The target is a DUF1795 domain-containing protein from Rhodobacterales.

Target sequence: MFVFNEGTLDLPDSWKDQTINVISSTAAMEPGLTVSITRDTLPWGMGFSEYVEDQIKQIEDALDEFKLMGRKPATLSRAAAYEIECSWKAKQGPIHQIITTIQLADNRAMVITASVPGAMTPSQQTEVRRIVSTLNLQPRRS

Starting antibody Fv, numbered sequentially along each chain: VH: QITLKESGPTLVKPTQTLTLTCTVSGFSLTKYKVNWIRQPPGKALEWLGVIFPSGNKLYNAAFMSRLTITKDNSKNQVVLTMNNMDPVDTATYYCARFRYKPDEEPELYWGQGTLVTVSS VL: DIQMTQSPSSLSASVGDRVTITCKASQDILKYLAWYQQKPGKAPKLLIYDSSKRYTGVPDRFSGSGYGTDFTFTISSLQPEDIATYFCQQGSSDTKTFGQGTKLEIK

Predicted complex (target, then binder):
Amino acid sequence: MFVFNEGTLDLPDSWKDQTINVISSTAAMEPGLTVSITRDTLPWGMGFSEYVEDQIKQIEDALDEFKLMGRKPATLSRAAAYEIECSWKAKQGPIHQIITTIQLADNRAMVITASVPGAMTPSQQTEVRRIVSTLNLQPRRS
Amino acid sequence: QITLKESGPTLVKPTQTLTLTCTVSGFSLTKYKVNWIRQPPGKALEWLGVIFPSGNKLYNAAFMSRLTITKDNSKNQVVLTMNNMDPVDTATYYCARFRYKPDEEPELYWGQGTLVTVSS
Amino acid sequence: DIQMTQSPSSLSASVGDRVTITCKASQDILKYLAWYQQKPGKAPKLLIYDSSKRYTGVPDRFSGSGYGTDFTFTISSLQPEDIATYFCQQGSSDTKTFGQGTKLEIK
Repeated sequence: MFVFNEGTLDLPDSWKDQTINVISSTAAMEPGLTVSITRDTLPWGMGFSEYVEDQIKQIEDALDEFKLMGRKPATLSRAAAYEIECSWKAKQGPIHQIITTIQLADNRAMVITASVPGAMTPSQQTEVRRIVSTLNLQPRRS
Repeated sequence: QITLKESGPTLVKPTQTLTLTCTVSGFSLTKYKVNWIRQPPGKALEWLGVIFPSGNKLYNAAFMSRLTITKDNSKNQVVLTMNNMDPVDTATYYCARFRYKPDEEPELYWGQGTLVTVSS
Repeated sequence: DIQMTQSPSSLSASVGDRVTITCKASQDILKYLAWYQQKPGKAPKLLIYDSSKRYTGVPDRFSGSGYGTDFTFTISSLQPEDIATYFCQQGSSDTKTFGQGTKLEIK
């Protein structure tokens, strides 16, 4: 059974939930600021710190003109987390991102990606980090 | 033709510092992480730590006060340094490349191992 | 750290016997357990990962099962070449931990 905000669907076991949340700012002072939320399952043999390092390496290998601008551990809603700040070149131009990976129960991870075309202003960086810091994890519903 | 080979002294005196070198071939240290694991004679394997392509490290908490892992990407070398050796540190030391993939088999490459004896 | 307690520590059996080795984790590790075979003077060889999945090339007589904290490794019909020490390993945390091993001998 697949559960989402509005209810449930009876899906076969062979179907995989690939839910992505996408949230965009409508504020005049934050044009182009978008936040997405994705989920992942850690492969066998990999703890959270190893997972984060491998994800950063994958991003570095996959994205054009990738530049890592900062990285640091964090704690969000009493879960281990890790933040990186980066830029890379998309087809439409440069993108600036703050990516926060959060350790979930049951060998899962959640990724919150804040993105701005061009460069993030200091105000945008502050607002992104404020939003992420409000994360409140709740027990998984069945 | 992925290989890892451990080298260094086979005999160390108590209190001395052990330095082991892992020389890798067939892959780049800028792309793959390398682990150190040891096995005391007749006992369980003990994971010591890992060094990532970035140069960041994770260490087993039991050893982190006296353990350092470093690397030289251009020389294809990963170096284990362990201070204040004791006879209980006698073990075969391995370097290994472990790669985990979602929904696929892991890829595991072990060095041949080197026995380090700590005695006076 | 997640502790892995393996039993028995040694085992003697005849060719053709069914052999069972167990491993217990100190906390819930879901399905993330591997089984290795190690022969003297050699590095460990992976047999089973994700509790029950056989690694490529591993004979069908080797199997694993379990979830959570209690895991079982079975050789359905022991062969002479199966003389080795067998270890479990948990795969859900940054610090890797291993069972103390079961030395398997043929009568």

All structures and effects are computed rather than measured, each effect by comparing the scores of predicted interfaces.

The first design, H:S54V + H:Y100N + L:Y32F + L:A34S, ranks far lower than the starting antibody, which serves as the reference until a design surpasses it. (H: and L: mark the heavy and light chains; target residues have no prefix.) In the reference, H:S54 hydrogen-bonds to E53, while H:Y100 lies along the P43 to M46 loop and bonds to the G45 backbone. L:Y32 and L:A34 both touch W44. The variant cannot be placed reliably, so the damage cannot be traced to any one contact.

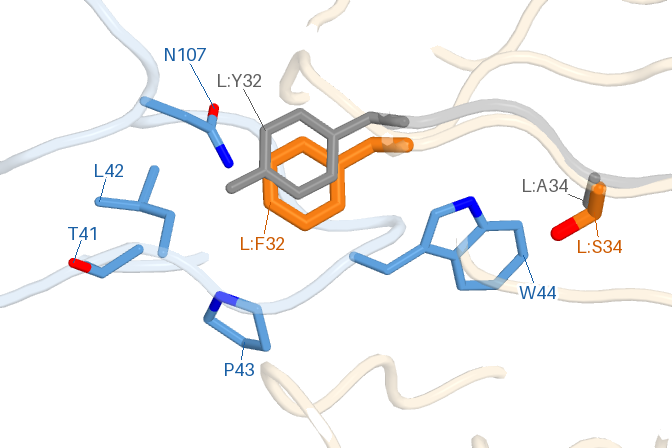
L:Y32F + L:A34S laid onto the reference pose near W44 and N107, with old side chains gray, new ones orange and target residues blue. Throughout, dashed lines are the polar contacts of just the one model drawn; a bond that most other predictions lack is treated as absent in the text.

H:F52R + H:P53D + H:Y100M + L:L30Q is predicted to impair binding severely. Before mutation, H:F52 and H:P53 rest on a target helix at E50, E53 and K57, and L:L30 meets D106. Placing charges at the helix contacts while removing the H:Y100 ring may spoil the fit, but no dependable pose is available to confirm it.

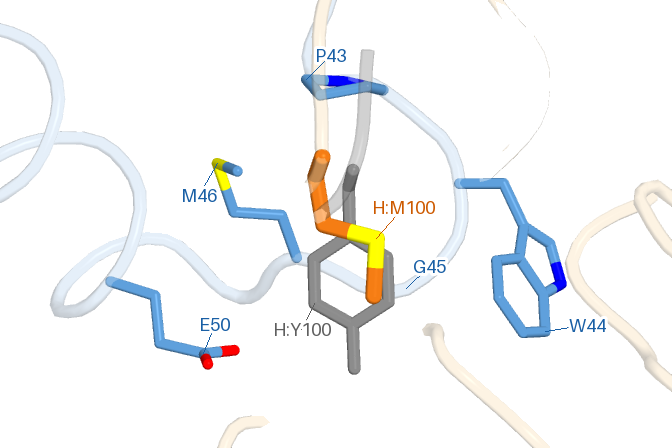
H:Y100M laid onto the reference pose beside P43 to M46 and E50.

H:S54R + H:K101I + L:G91N + L:S92I is expected to be a much weaker binder. H:K101 and L:S92 only graze the target, whereas H:S54 bonds to E53 and L:G91 pairs its backbone with those of G45 and M46. So close an approach plausibly needs glycine, although the variant's position is uncertain and the mutations cannot be separated.

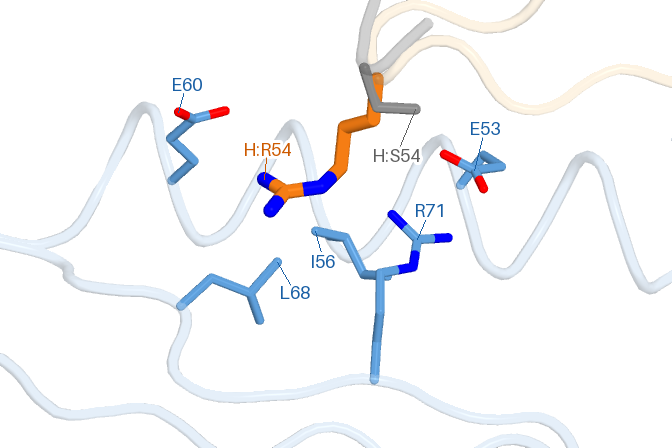
H:S54R laid onto the reference pose near E53, I56, E60 and R71.

H:P102K ranks higher and becomes the reference. The proline hardly reaches P43, but the long, positive lysine forms a salt bridge with D40. This new charge pair at the edge of the site probably explains the gain, which comes despite the loss of the backbone bond between L:G91 and M46.

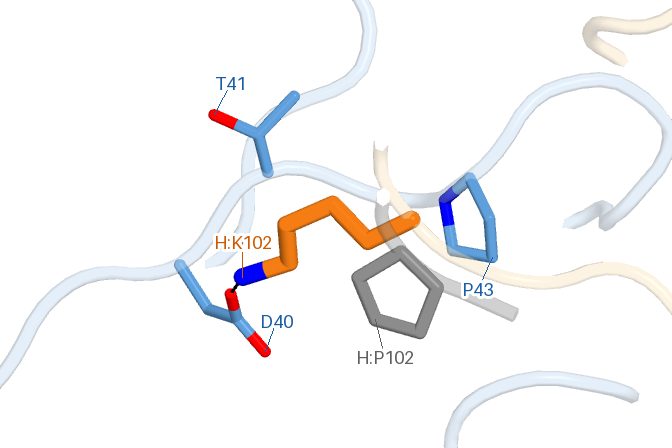
H:P102K with target residues D40, T41 and P43.

L:A34V is far inferior by the score. Alanine and valine both contact W44, but the branched valine probably crowds the tryptophan and shifts the docking. Consistent with a shift, H:K33 loses its salt bridge to E50 and the acidic L:D94 comes close to that glutamate, while L:G91 regains its bond to M46. More hydrophobic bulk need not make a better pocket.

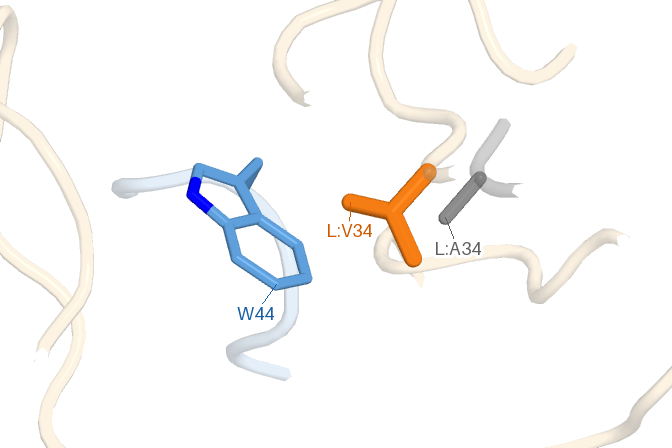
L:A34V beside target residue W44.

H:T30W + H:P53F + H:Y100F + L:G91Y is expected to hurt greatly. In the reference, H:T30 and H:P53 contact K57, H:Y100 covers the W44 loop, and L:G91 bonds to the G45 backbone. An aromatic ring in place of that glycine is a plausible obstruction, but the prediction yields no trustworthy arrangement from which to judge.

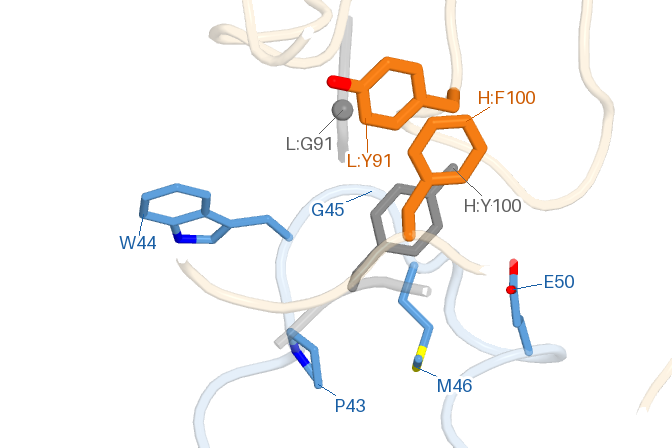
H:Y100F + L:G91Y with P43 to M46 and E50.

With H:P53Y + H:D103M + L:A34V, the design ranks far lower. H:Y53 keeps the proline's contact with K57 and adds packing and a hydrogen bond at E53. H:M103 gives up a salt bridge to K16 and finds no lasting partner. L:V34 again sits against W44, and because it is so costly alone, it could mask any benefit from the other mutations.

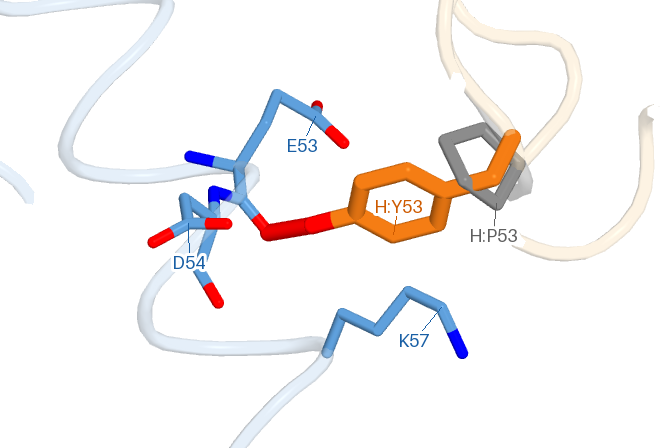
H:P53Y next to E53, D54 and K57.

H:K31Q leaves the ranking essentially unchanged, and the reference stands. The lysine merely brushes K57, while the glutamine hydrogen-bonds to it. A bond at the rim may add little because water can satisfy the same groups.

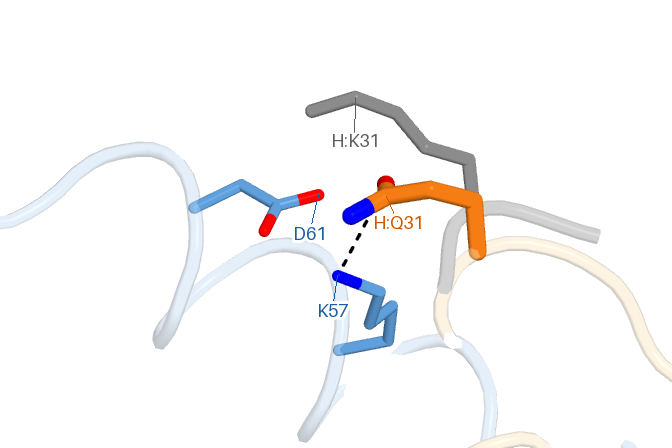
H:K31Q with target residues K57 and D61.

H:P53Y + L:K31S + L:L33Y is predicted to improve binding and is carried forward as the reference. H:Y53 lies against K57, as the proline does, and also bonds to its backbone. L:S31 comes just within reach of W44, and the backbone of L:Y33 bonds to that tryptophan, which the leucine only skims. Elsewhere, L:Y32 and L:S92 gain hydrogen bonds to L42 and N107, respectively. These gains apparently outweigh the loss of the H:K33 salt bridges to E50 and D54 and the approach of L:D94 to E50, though no single mutation can be credited.

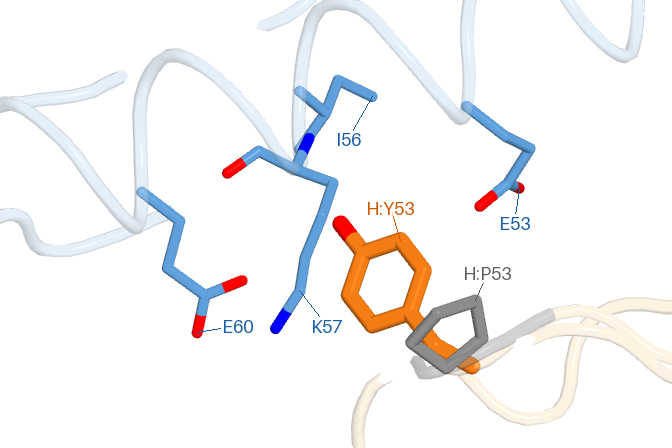
H:P53Y among E53, I56, K57 and E60.

L:Y33V scores about level with the reference and is not kept. The backbone bond to W44 disappears, while the neighboring L:Y32 gains contact with P43. Either the two changes offset each other or the tyrosine at L:33 contributes little.

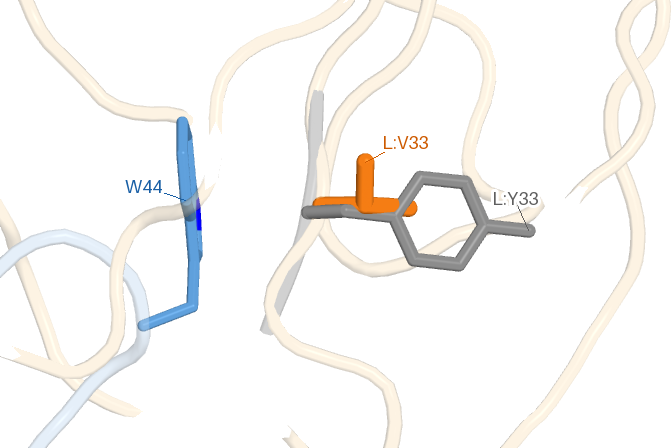
L:Y33V near target residue W44.

H:T30Q + H:K33Y + L:Y32I + L:G91E is inferior by the score. H:Q30 stays marginal, and H:Y33 gains packing on E50 and a bond to the D54 backbone. L:I32 still touches W44 and N107 but lacks the tyrosine's bond to L42. L:E91 presses on W44 and G45 without the glycine's backbone pairing, and the backbone bonds from L:Y33 and L:S92 also vanish. The added contacts seem a poor exchange for this light-chain network.

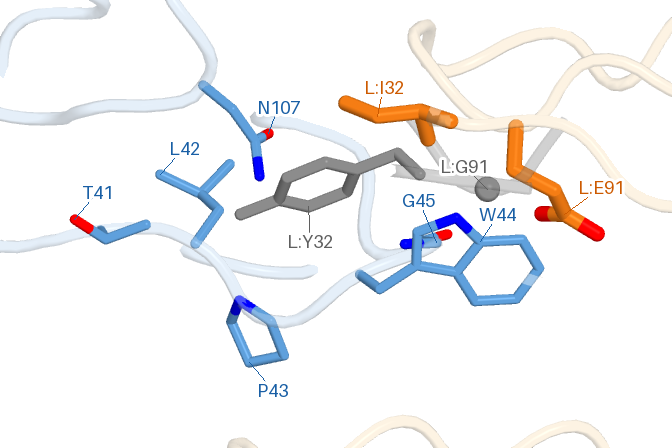
L:Y32I + L:G91E with T41 to G45 and N107.

H:K31R is expected neither to help nor to hurt appreciably. Arginine retains the contact with K57 and reaches D61 for a salt bridge, but it also holds its positive charge near that of K57. Attraction and repulsion may cancel, and the lysine stays.

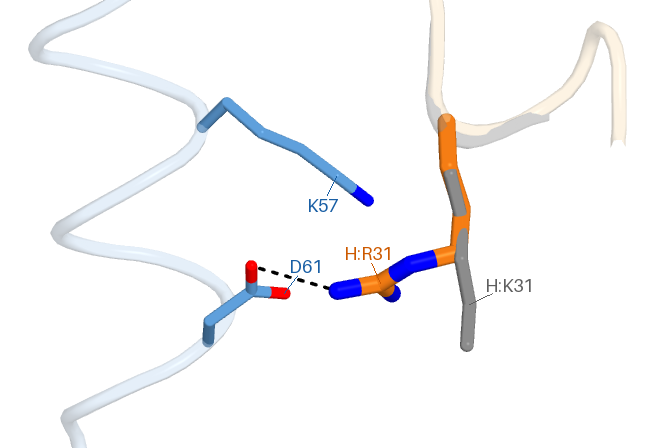
H:K31R beside K57 and D61.

H:K31Y ranks about the same as the reference, which is retained. The ring leans on K57 just as the lysine does, and H:K33 gains some packing against E50. With lysine, glutamine, arginine and tyrosine performing alike, H:31 appears to be a tolerant position.

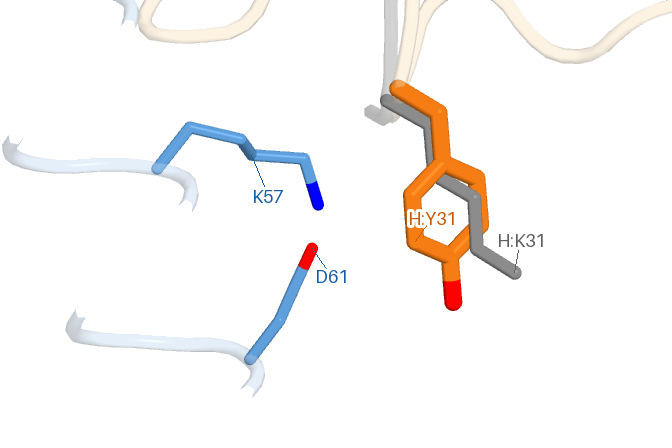
H:K31Y alongside K57 and D61.

H:P106V + L:Y33L + L:D50S is expected to be a weaker binder. All three positions border W44. H:V106 preserves the proline's contact, but L:L33 loses the backbone bond and the shorter L:S50 scarcely reaches the tryptophan. Since valine at L:33 loses the same bond without penalty, a looser fit at L:50 or an altered loop shape at H:106 is a reasonable, unproven explanation.

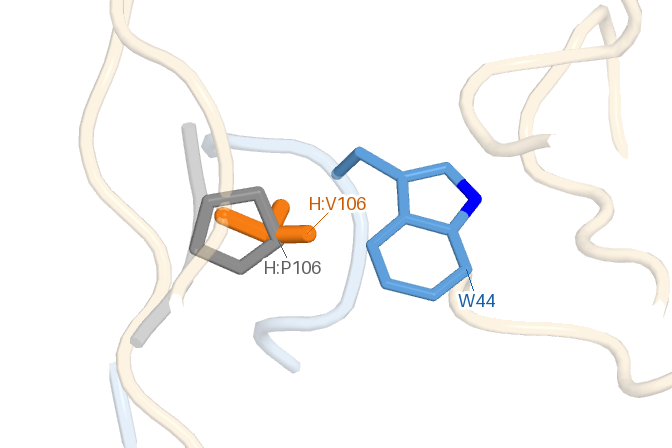
H:P106V against target residue W44.

H:K33G + L:Y32R + L:Y33V + L:S92A is superior by the score and becomes the reference. L:R32 keeps the tyrosine's packing on W44 and N107 and bonds to the backbone of P43 as well as L42. Arginine suits such a loop because its flat, charged tip can donate hydrogen bonds to neighboring carbonyls. L:A92 gives up the serine's side-chain bond to N107 but keeps the backbone one, and L:V33, neutral when tried alone, loses its bond to W44. H:G33 sheds a faint contact with E50, which now meets H:Y100 and is no longer close to L:D94. The gain belongs to the combination.

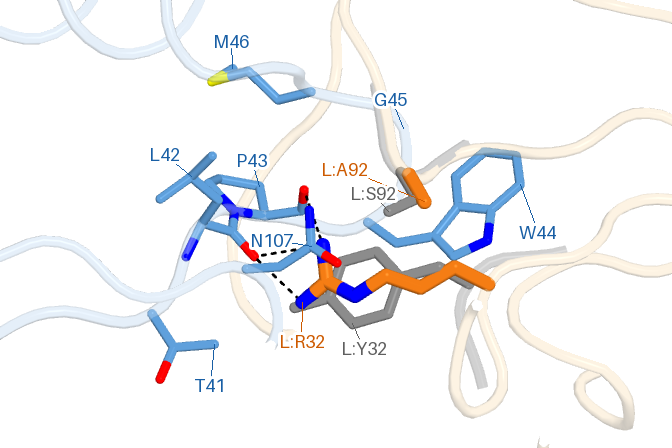
L:Y32R + L:S92A with T41 to M46 and N107.

H:Y32W + H:N56Y + H:Y100I + L:G91H ranks far lower. H:32 makes no stable contact before or after. H:Y56 trades the hydrogen bond to E53 for packing on E53, R71 and Y82. H:I100 still touches G45 and M46 but no longer spans W44 and E50. L:H91 replaces the backbone pairing at G45 with packing, while L:K96 and L:A92 lose their bonds to G45 and N107, respectively. A disrupted hold on the W44 loop is the likeliest cause.

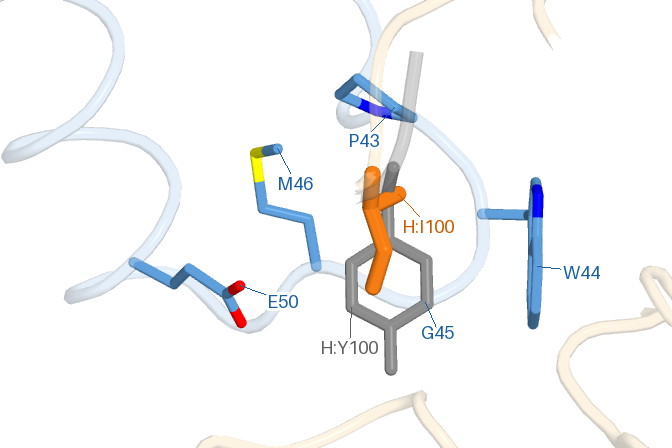
H:Y100I beside P43 to M46 and E50.

H:N56W + L:R32M + L:D50M is predicted to impair binding. H:W56 reaches R71 and Y82 but abandons the bond to E53. Both methionines maintain contact with W44, yet L:M32 cannot reproduce the arginine's bonds to L42 and P43. The L:A92 bond to N107 and the L:K96 salt bridge to E50 are also lost. Here nonpolar contact seems unable to replace well-placed polar groups.

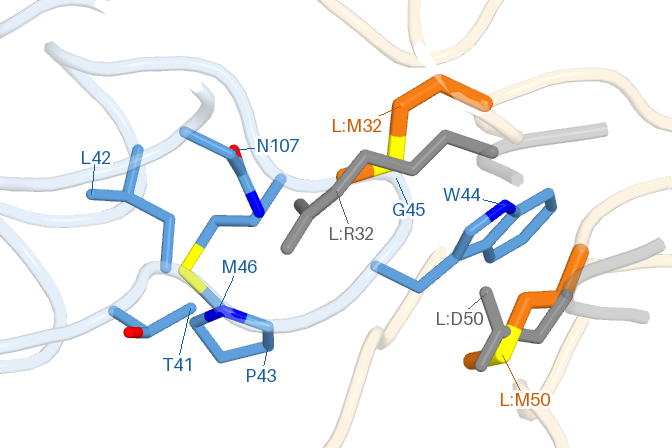
L:R32M + L:D50M with T41 to M46 and N107.

The best design overall ranks far higher than the start and has a confidently predicted interface. Relative to the start, it carries H:K33G + H:P53Y + H:P102K + L:K31S + L:Y32R + L:L33V + L:S92A.

Final sequence: VH: QITLKESGPTLVKPTQTLTLTCTVSGFSLTKYGVNWIRQPPGKALEWLGVIFYSGNKLYNAAFMSRLTITKDNSKNQVVLTMNNMDPVDTATYYCARFRYKKDEEPELYWGQGTLVTVSS VL: DIQMTQSPSSLSASVGDRVTITCKASQDILSRVAWYQQKPGKAPKLLIYDSSKRYTGVPDRFSGSGYGTDFTFTISSLQPEDIATYFCQQGASDTKTFGQGTKLEIK

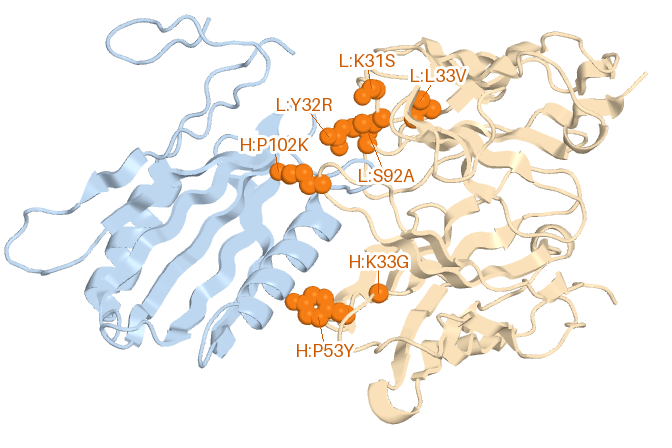
The whole final complex, with the target pale blue, the binder pale orange and side chains that differ from the start as orange spheres.

The predictions favor, above all, a close fit around the target's W44 loop. L:R32, L:A34, L:Y49, L:D50, H:Y100 and H:P106 surround the tryptophan, and L:34 should stay small, since even valine is costly. Glycine at L:91 and tyrosine at H:100 appear worth keeping, as every design that replaces either ranks lower, though always with other mutations present. At L:32, the favored side chain both packs and donates hydrogen bonds to the loop backbone.

Around this core, the predictions favor lysine at H:102 to pair with D40, the only gain isolated to one mutation. Along the helix, the best design uses aromatic rings at H:52 and H:53, small polar residues at H:54 and H:56 for E53, L:D94 for hydrogen bonds to F48 and S49, and L:K96 for E50 and the G45 backbone. H:31 tolerates variety, and L:33 accepts tyrosine or valine. The changes to avoid are those that crowd W44 or G45, or that exchange established hydrogen bonds for bulk alone.